Engineer: How does a binder grip a site that mixes positively charged side chains, prolines and exposed loop backbone? The target is an RNA polymerase alpha subunit C-terminal domain-containing protein from Cytophagaceae: MQNPKIMAECILKSDAQSQAWYKEQISLLDPLILALGLSQPALRALVNLEVSNVSDLKRLNKETIYNSHGIGPKAYRKLETLF

The starting design is a 94-residue minibinder: SKAKRARINFIMNDYEALMDDLIDDLDKLPIEEAILHARNNFINTLSSQAGISPFSKKDMKEFVKIAKKKDKKKFRKFMDEKKKKFEKLLEAVL

Predicted structure:
Amino acid sequence: MQNPKIMAECILKSDAQSQAWYKEQISLLDPLILALGLSQPALRALVNLEVSNVSDLKRLNKETIYNSHGIGPKAYRKLETLF
Amino acid sequence: SKAKRARINFIMNDYEALMDDLIDDLDKLPIEEAILHARNNFINTLSSQAGISPFSKKDMKEFVKIAKKKDKKKFRKFMDEKKKKFEKLLEAVL
């Protein structure tokens, strides 16, 4: 399954297909990211940013991460430990 | 139905998670910054998922007033009351 704009827009929807897709994508995240204990909104935001591993996280503009819906200051502080 | 309830539960679980983050923000950030993030992360995230805002304009004014007091018990009580209101609204419109 690709991650097209339609799938990114599904973060704004809560139907069963979107829930299942996010559950699968979250399960594939880097164990180091999963170990941070992020909430589900934050994990879905990372999926939307196409972050799968720590290298992806390090390459992103930090302001873009900080301003993503679902990533608030608490989630951002946790992510900072991996920058 | 089941699908409706599952969707409402999904949204309300996010409400709880984002509420917990707001409490942490109020403890650790200047009040003006915490209020900004409430608008950008709490309200916008839930509105996008639900198609309706969890807070009315009046609710937002009350939120700011209570948040400025930095009283975690009153803040949690306010958020729990609005949580119930929001869930009932979702049951009516979804």

Analyst: All structures and outcomes here are computed, not measured. The binder's first helix runs from target Ser14 past Pro41 and Arg44 to Lys74 and Arg77. Its second meets target Tyr66, His69, Gly70 and Pro73.

Engineer: Is binding diminished in the Phe10Leu+Ile11Val+Lys28Glu variant?

Analyst: Yes, it is predicted to be diminished. In the first helix, Phe10 rests against target Ser14, Gln19 and Arg44, and Ile11 against Ser14, while the binder's loop residue Lys28 sits near target Arg77. The variant has no reliable pose. Smaller side chains may sacrifice packing, but no edit is isolated.

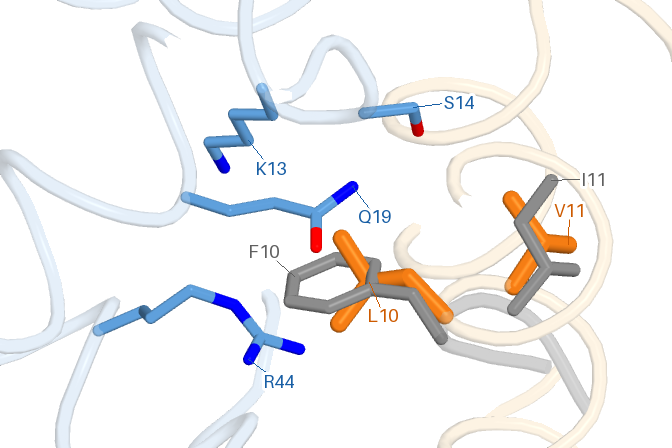
Phe10Leu+Ile11Val near target Ser14, Gln19 and Arg44, with old side chains gray, new ones orange and target residues blue. Each close-up shows one of several predicted models, with close polar atoms joined by dashes; the text follows the consensus of the predictions, so the two can differ.

Engineer: Is binding enhanced by Phe10Leu+Asp14Glu+Asp24Gln?

Analyst: No, predicted binding falls sharply. In the first helix, Asp14 touches target Pro41 and forms a salt bridge with Arg44, while binder Asp24 pairs with target Arg77. Lengthening one acid and neutralizing the other could disturb both pairs, though the new pose is uncertain.

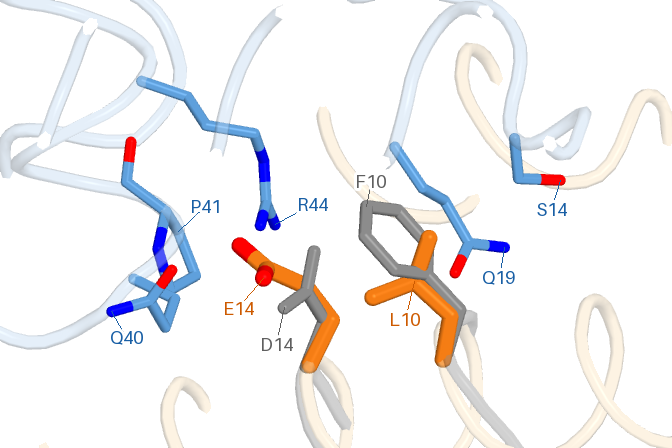
Asp14Glu+Phe10Leu laid onto the earlier pose, near target Gln19, Pro41 and Arg44.

Engineer: Where does Ile11Gln+Asp14Gln+Thr45Ser land relative to the best design so far?

Analyst: Far below it in the predictions, with no dependable placement. Gln14 lacks the charge that pairs with target Arg44. The step also alters Ile11's contact with target Ser14, and second-helix Thr45, which hydrogen-bonds to target Gly70's backbone, so the cause is unresolved.

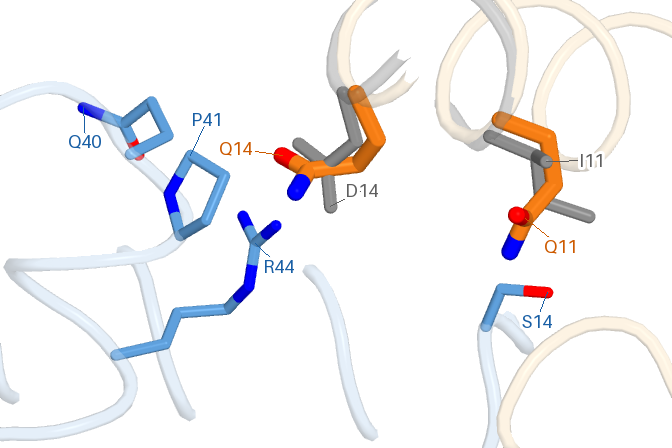
Asp14Gln+Ile11Gln laid onto the earlier pose, near target Ser14, Pro41 and Arg44.

Engineer: Is Asp14Tyr expected to keep, gain or lose binding?

Analyst: It is expected to lose a great deal. This step isolates position 14. No trustworthy pose emerges, but a bulky neutral ring presumably cannot replace a short acid beside target Pro41 and Arg44.

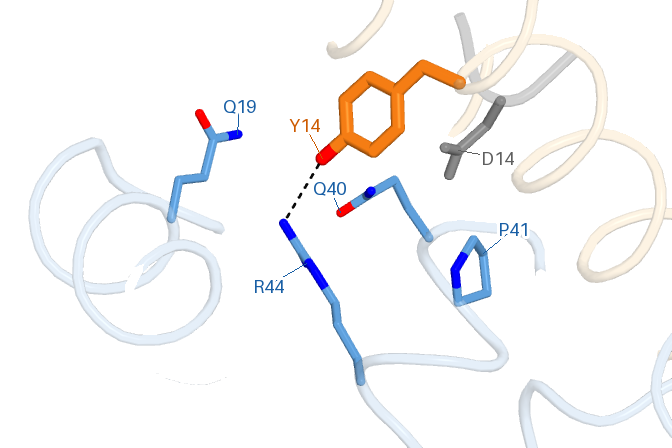
Asp14Tyr near target Pro41 and Arg44.

Engineer: Would swapping to Phe10Glu improve our hit?

Analyst: No, it is a predicted lateral change and is not kept. Glu10 still touches target Gln19 and forms a salt bridge with Arg44. Binder positions 7, 10 and 11 leave target Ser14, and Arg7 pairs with target Asp15. The new charge pairs may offset the lost packing.

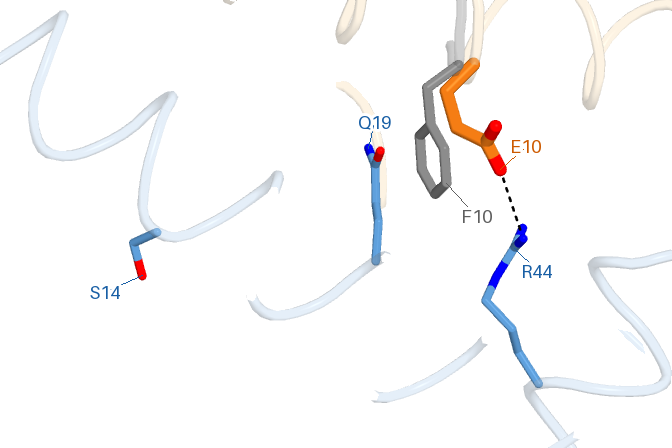
Phe10Glu near target Ser14, Gln19 and Arg44.

Engineer: Does Asp14Glu+Asn41Gln+Ser48Asp leave affinity intact?

Analyst: No, predicted affinity drops steeply, and the pose is unresolved. In the second helix, Asn41 only grazes the target's Ser68 to Gly72 loop, and Ser48 brushes target Leu12 and His69. Every step replacing Asp14 so far fares badly, suggesting that length matters alongside charge, although Glu14 never appears alone.

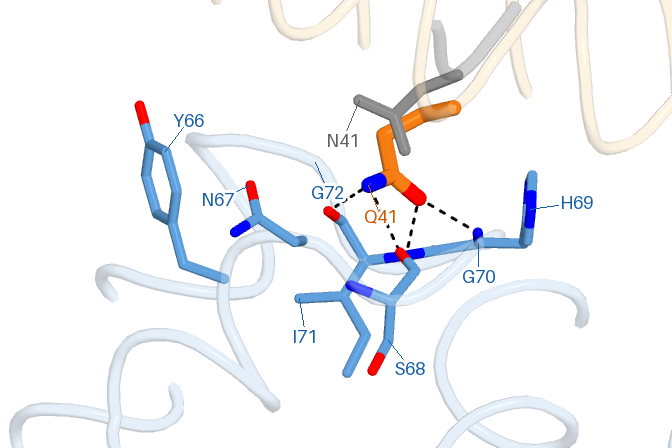
Asn41Gln beside target residues Tyr66 to Gly72.

Engineer: Is binding diminished in the Asp21Glu variant?

Analyst: No, predicted binding is about the same, and Asp21 stays. This first-helix acid lies at the fringe of target Ser39 and Lys74. The longer glutamate reaches Ser39 with a hydrogen bond, to no evident benefit.

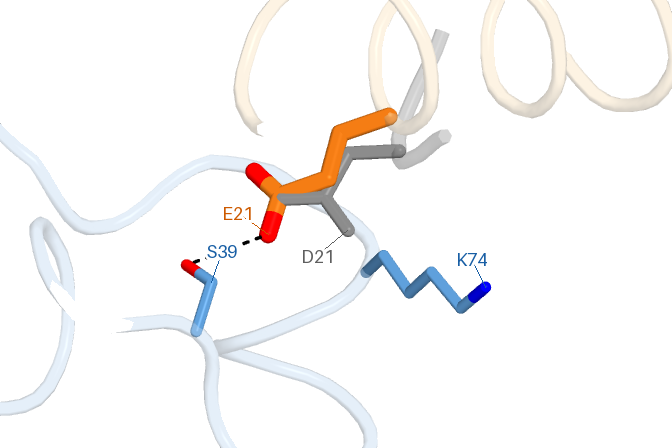
Asp21Glu near target Ser39 and Lys74.

Engineer: Is binding enhanced by Glu87Arg?

Analyst: Yes, it is predicted to be enhanced, making this the best design so far. Position 87 is in the binder's fourth helix, where neither side chain steadily touches the target, so contacts do not explain the gain.

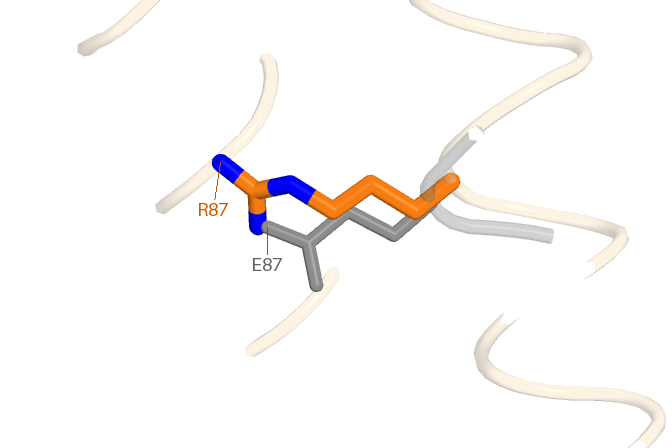
Glu87Arg, with no target residue close enough to draw.

Engineer: Where does adding Lys28Asn+Asn40Asp+Lys69Gln land us?

Analyst: Above the best design so far, by prediction, so all three edits join Glu87Arg. Asn28 removes a positive charge near target Arg77, plausibly easing repulsion. Second-helix Asp40 and third-helix Gln69 make no lasting contact, but also make the binder less positive. Binder Asp21 now engages target Ser39 and Lys74, while some contacts go, including Asp24's salt bridge to target Arg77. No single edit can take the credit.

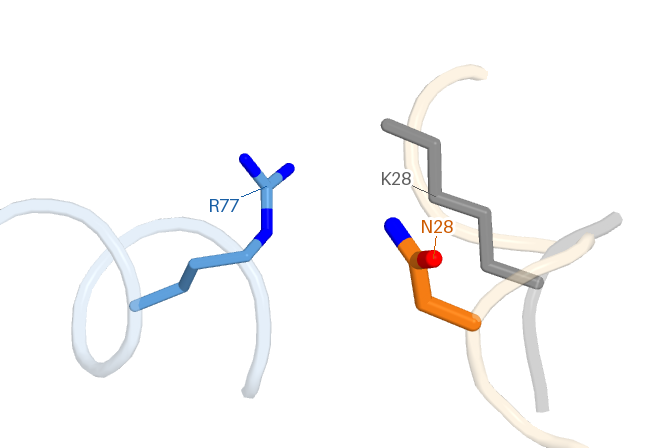
Lys28Asn near target Arg77.

Engineer: Is Arg7Met expected to keep, gain or lose binding?

Analyst: A large loss is expected. First-helix Arg7 hydrogen-bonds to target Ser14, whereas methionine merely leans on it, so the polar contact probably matters. Farther along, binder Asp21 and Asp24 lose contacts with target Lys74.

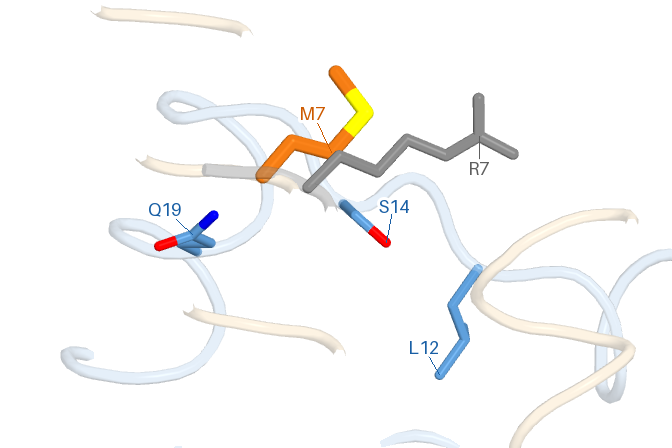
Arg7Met near target Leu12, Ser14 and Gln19.

Engineer: Would swapping to Arg7Met+Asn13Glu+Ala34Leu improve our hit?

Analyst: No, it is a major predicted setback, without a credible pose. Binder Asn13 and Ala34, in the first and second helices, have no stable target contact. Losing Arg7 could be enough to explain it.

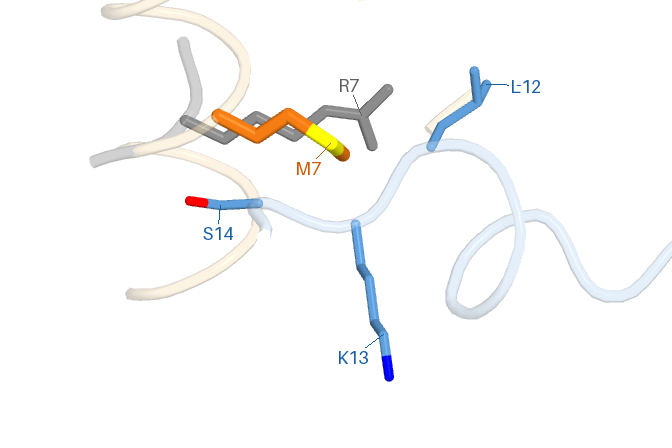
Arg7Met near target Leu12, Lys13 and Ser14.

Engineer: Does Gln49Glu leave affinity intact?

Analyst: No, computed affinity drops sharply. Second-helix Gln49 only skims target Ser14 and Arg44, and glutamate gains a salt bridge with Arg44. However, binder Asp21 loses contacts with target Ser39 and Lys74, and Asp24 loses its bridge to that lysine. The new pair may come at their expense.

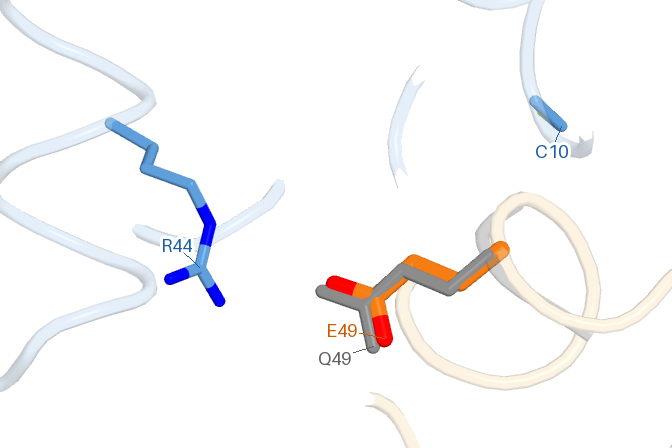
Gln49Glu near target Cys10 and Arg44.

Engineer: Is binding diminished in the Arg7Met+Glu33Ala+Ala34Leu variant?

Analyst: Yes, greatly, in the predictions, and its placement is uncertain. Second-helix Glu33 hydrogen-bonds to target Tyr66 in the starting design but has no consistent partner by now. With Arg7 and Ala34 also replaced, its contribution is unknown.

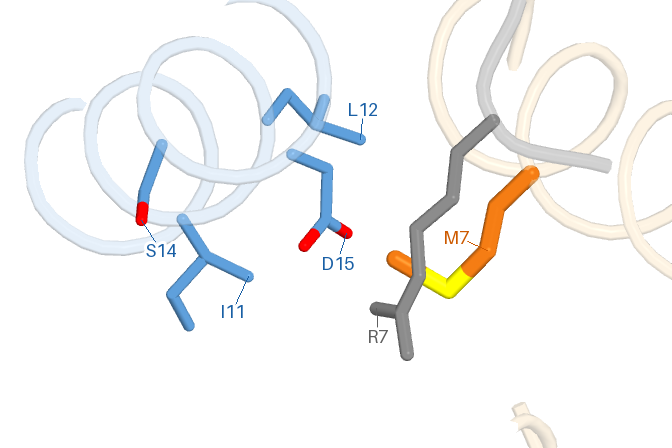
Arg7Met near target Leu12, Ser14 and Asp15.

Engineer: Is binding enhanced by Ala34Leu alone?

Analyst: No, modelled binding is much diminished. Neither residue holds a target contact, yet binder His37 loses its hydrogen bond to target Tyr66's backbone, and Asp21 its bond to target Ser39. Other contacts form, so the extra bulk may shift how the helices sit.

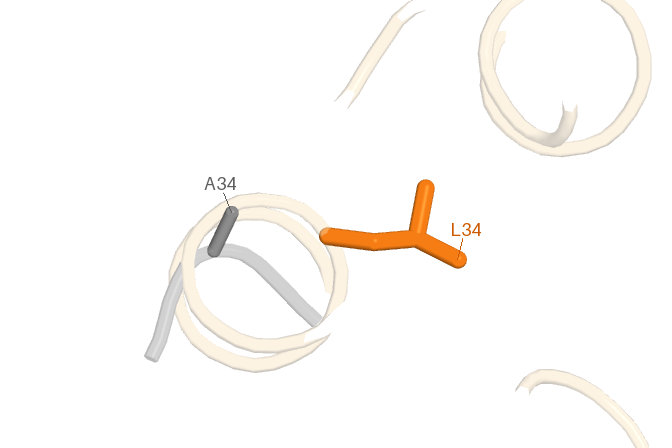
Ala34Leu, with the old binder laid onto the new pose and no target residue close enough to draw.

Engineer: Where does Phe10Tyr land relative to the best design so far?

Analyst: Far below it, as modelled. Tyrosine keeps the packing against target Ser14, Gln19 and Arg44 and adds a hydrogen bond to Arg44. But binder Asp21 and Asp24 lose contacts with target Lys74, perhaps because accommodating the hydroxyl moves the helix.

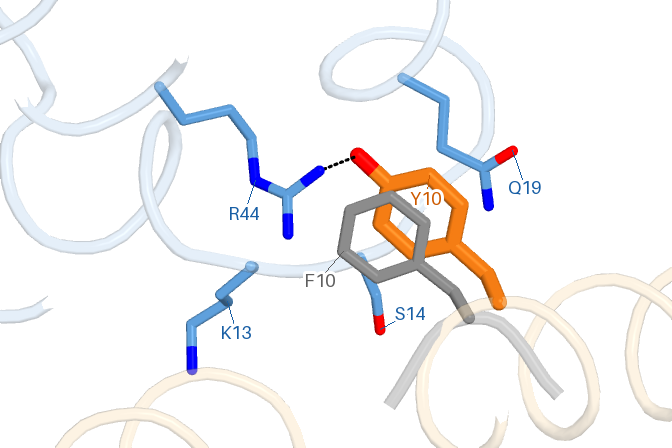
Phe10Tyr near target Ser14, Gln19 and Arg44.

Engineer: Is Asn44Trp expected to keep, gain or lose binding?

Analyst: It is expected to lose heavily. Both side chains lie against target His69 from the second helix, so the large ring finds no new partner. The same contacts with target Ser39 and Lys74 slip as with Gln49Glu, suggesting a similar shift.

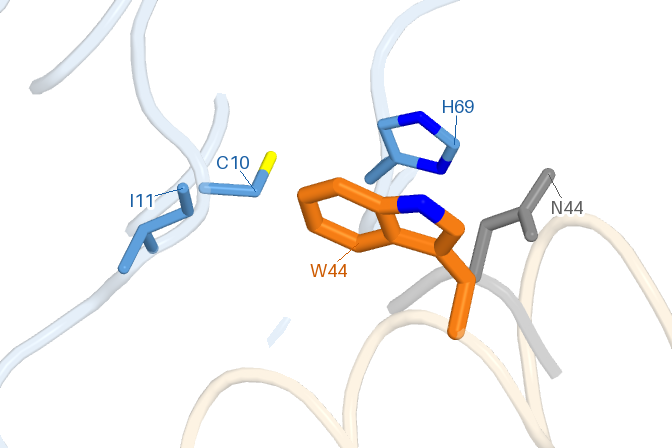
Asn44Trp near target Cys10, Ile11 and His69.

Engineer: Which design is best overall?

Analyst: The one carrying Lys28Asn+Asn40Asp+Lys69Gln+Glu87Arg, which has a confidently modelled interface and is predicted to bind far better than the start: SKAKRARINFIMNDYEALMDDLIDDLDNLPIEEAILHARDNFINTLSSQAGISPFSKKDMKEFVKIAKQKDKKKFRKFMDEKKKKFRKLLEAVL

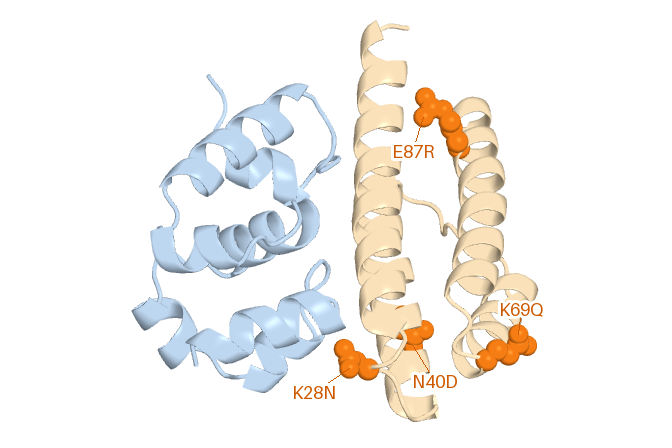
The final complex, with the target pale blue, the binder pale orange and side chains that differ from the start as orange spheres.

Engineer: What does this target want from a binder?

Analyst: The predictions favor acids facing its positive charges: a short Asp14 at target Arg44, Asp21 and Asp24 at target Lys74, and Asp25 at target Arg77. Binder Arg7 supplies a hydrogen bond to target Ser14, with Phe10 packed alongside, though glutamate at position 10 does about as well in the starting design.

Nonpolar side chains cover the prolines: Ala17 and Leu18 on target Pro41, Leu29 and Ala38 on target Pro73. The binder's polar His37, Asn41 and Thr45 hydrogen-bond to target backbone between Tyr66 and Ile71.

The predictions also favor Arg87, for unclear reasons, and possibly a neutral residue at binder position 28. They disfavor replacing Arg7 or Asp14, an acid at 49, tyrosine at 10, and bulk at 34 or 44. A new local contact has to be weighed against what the rest of the interface loses.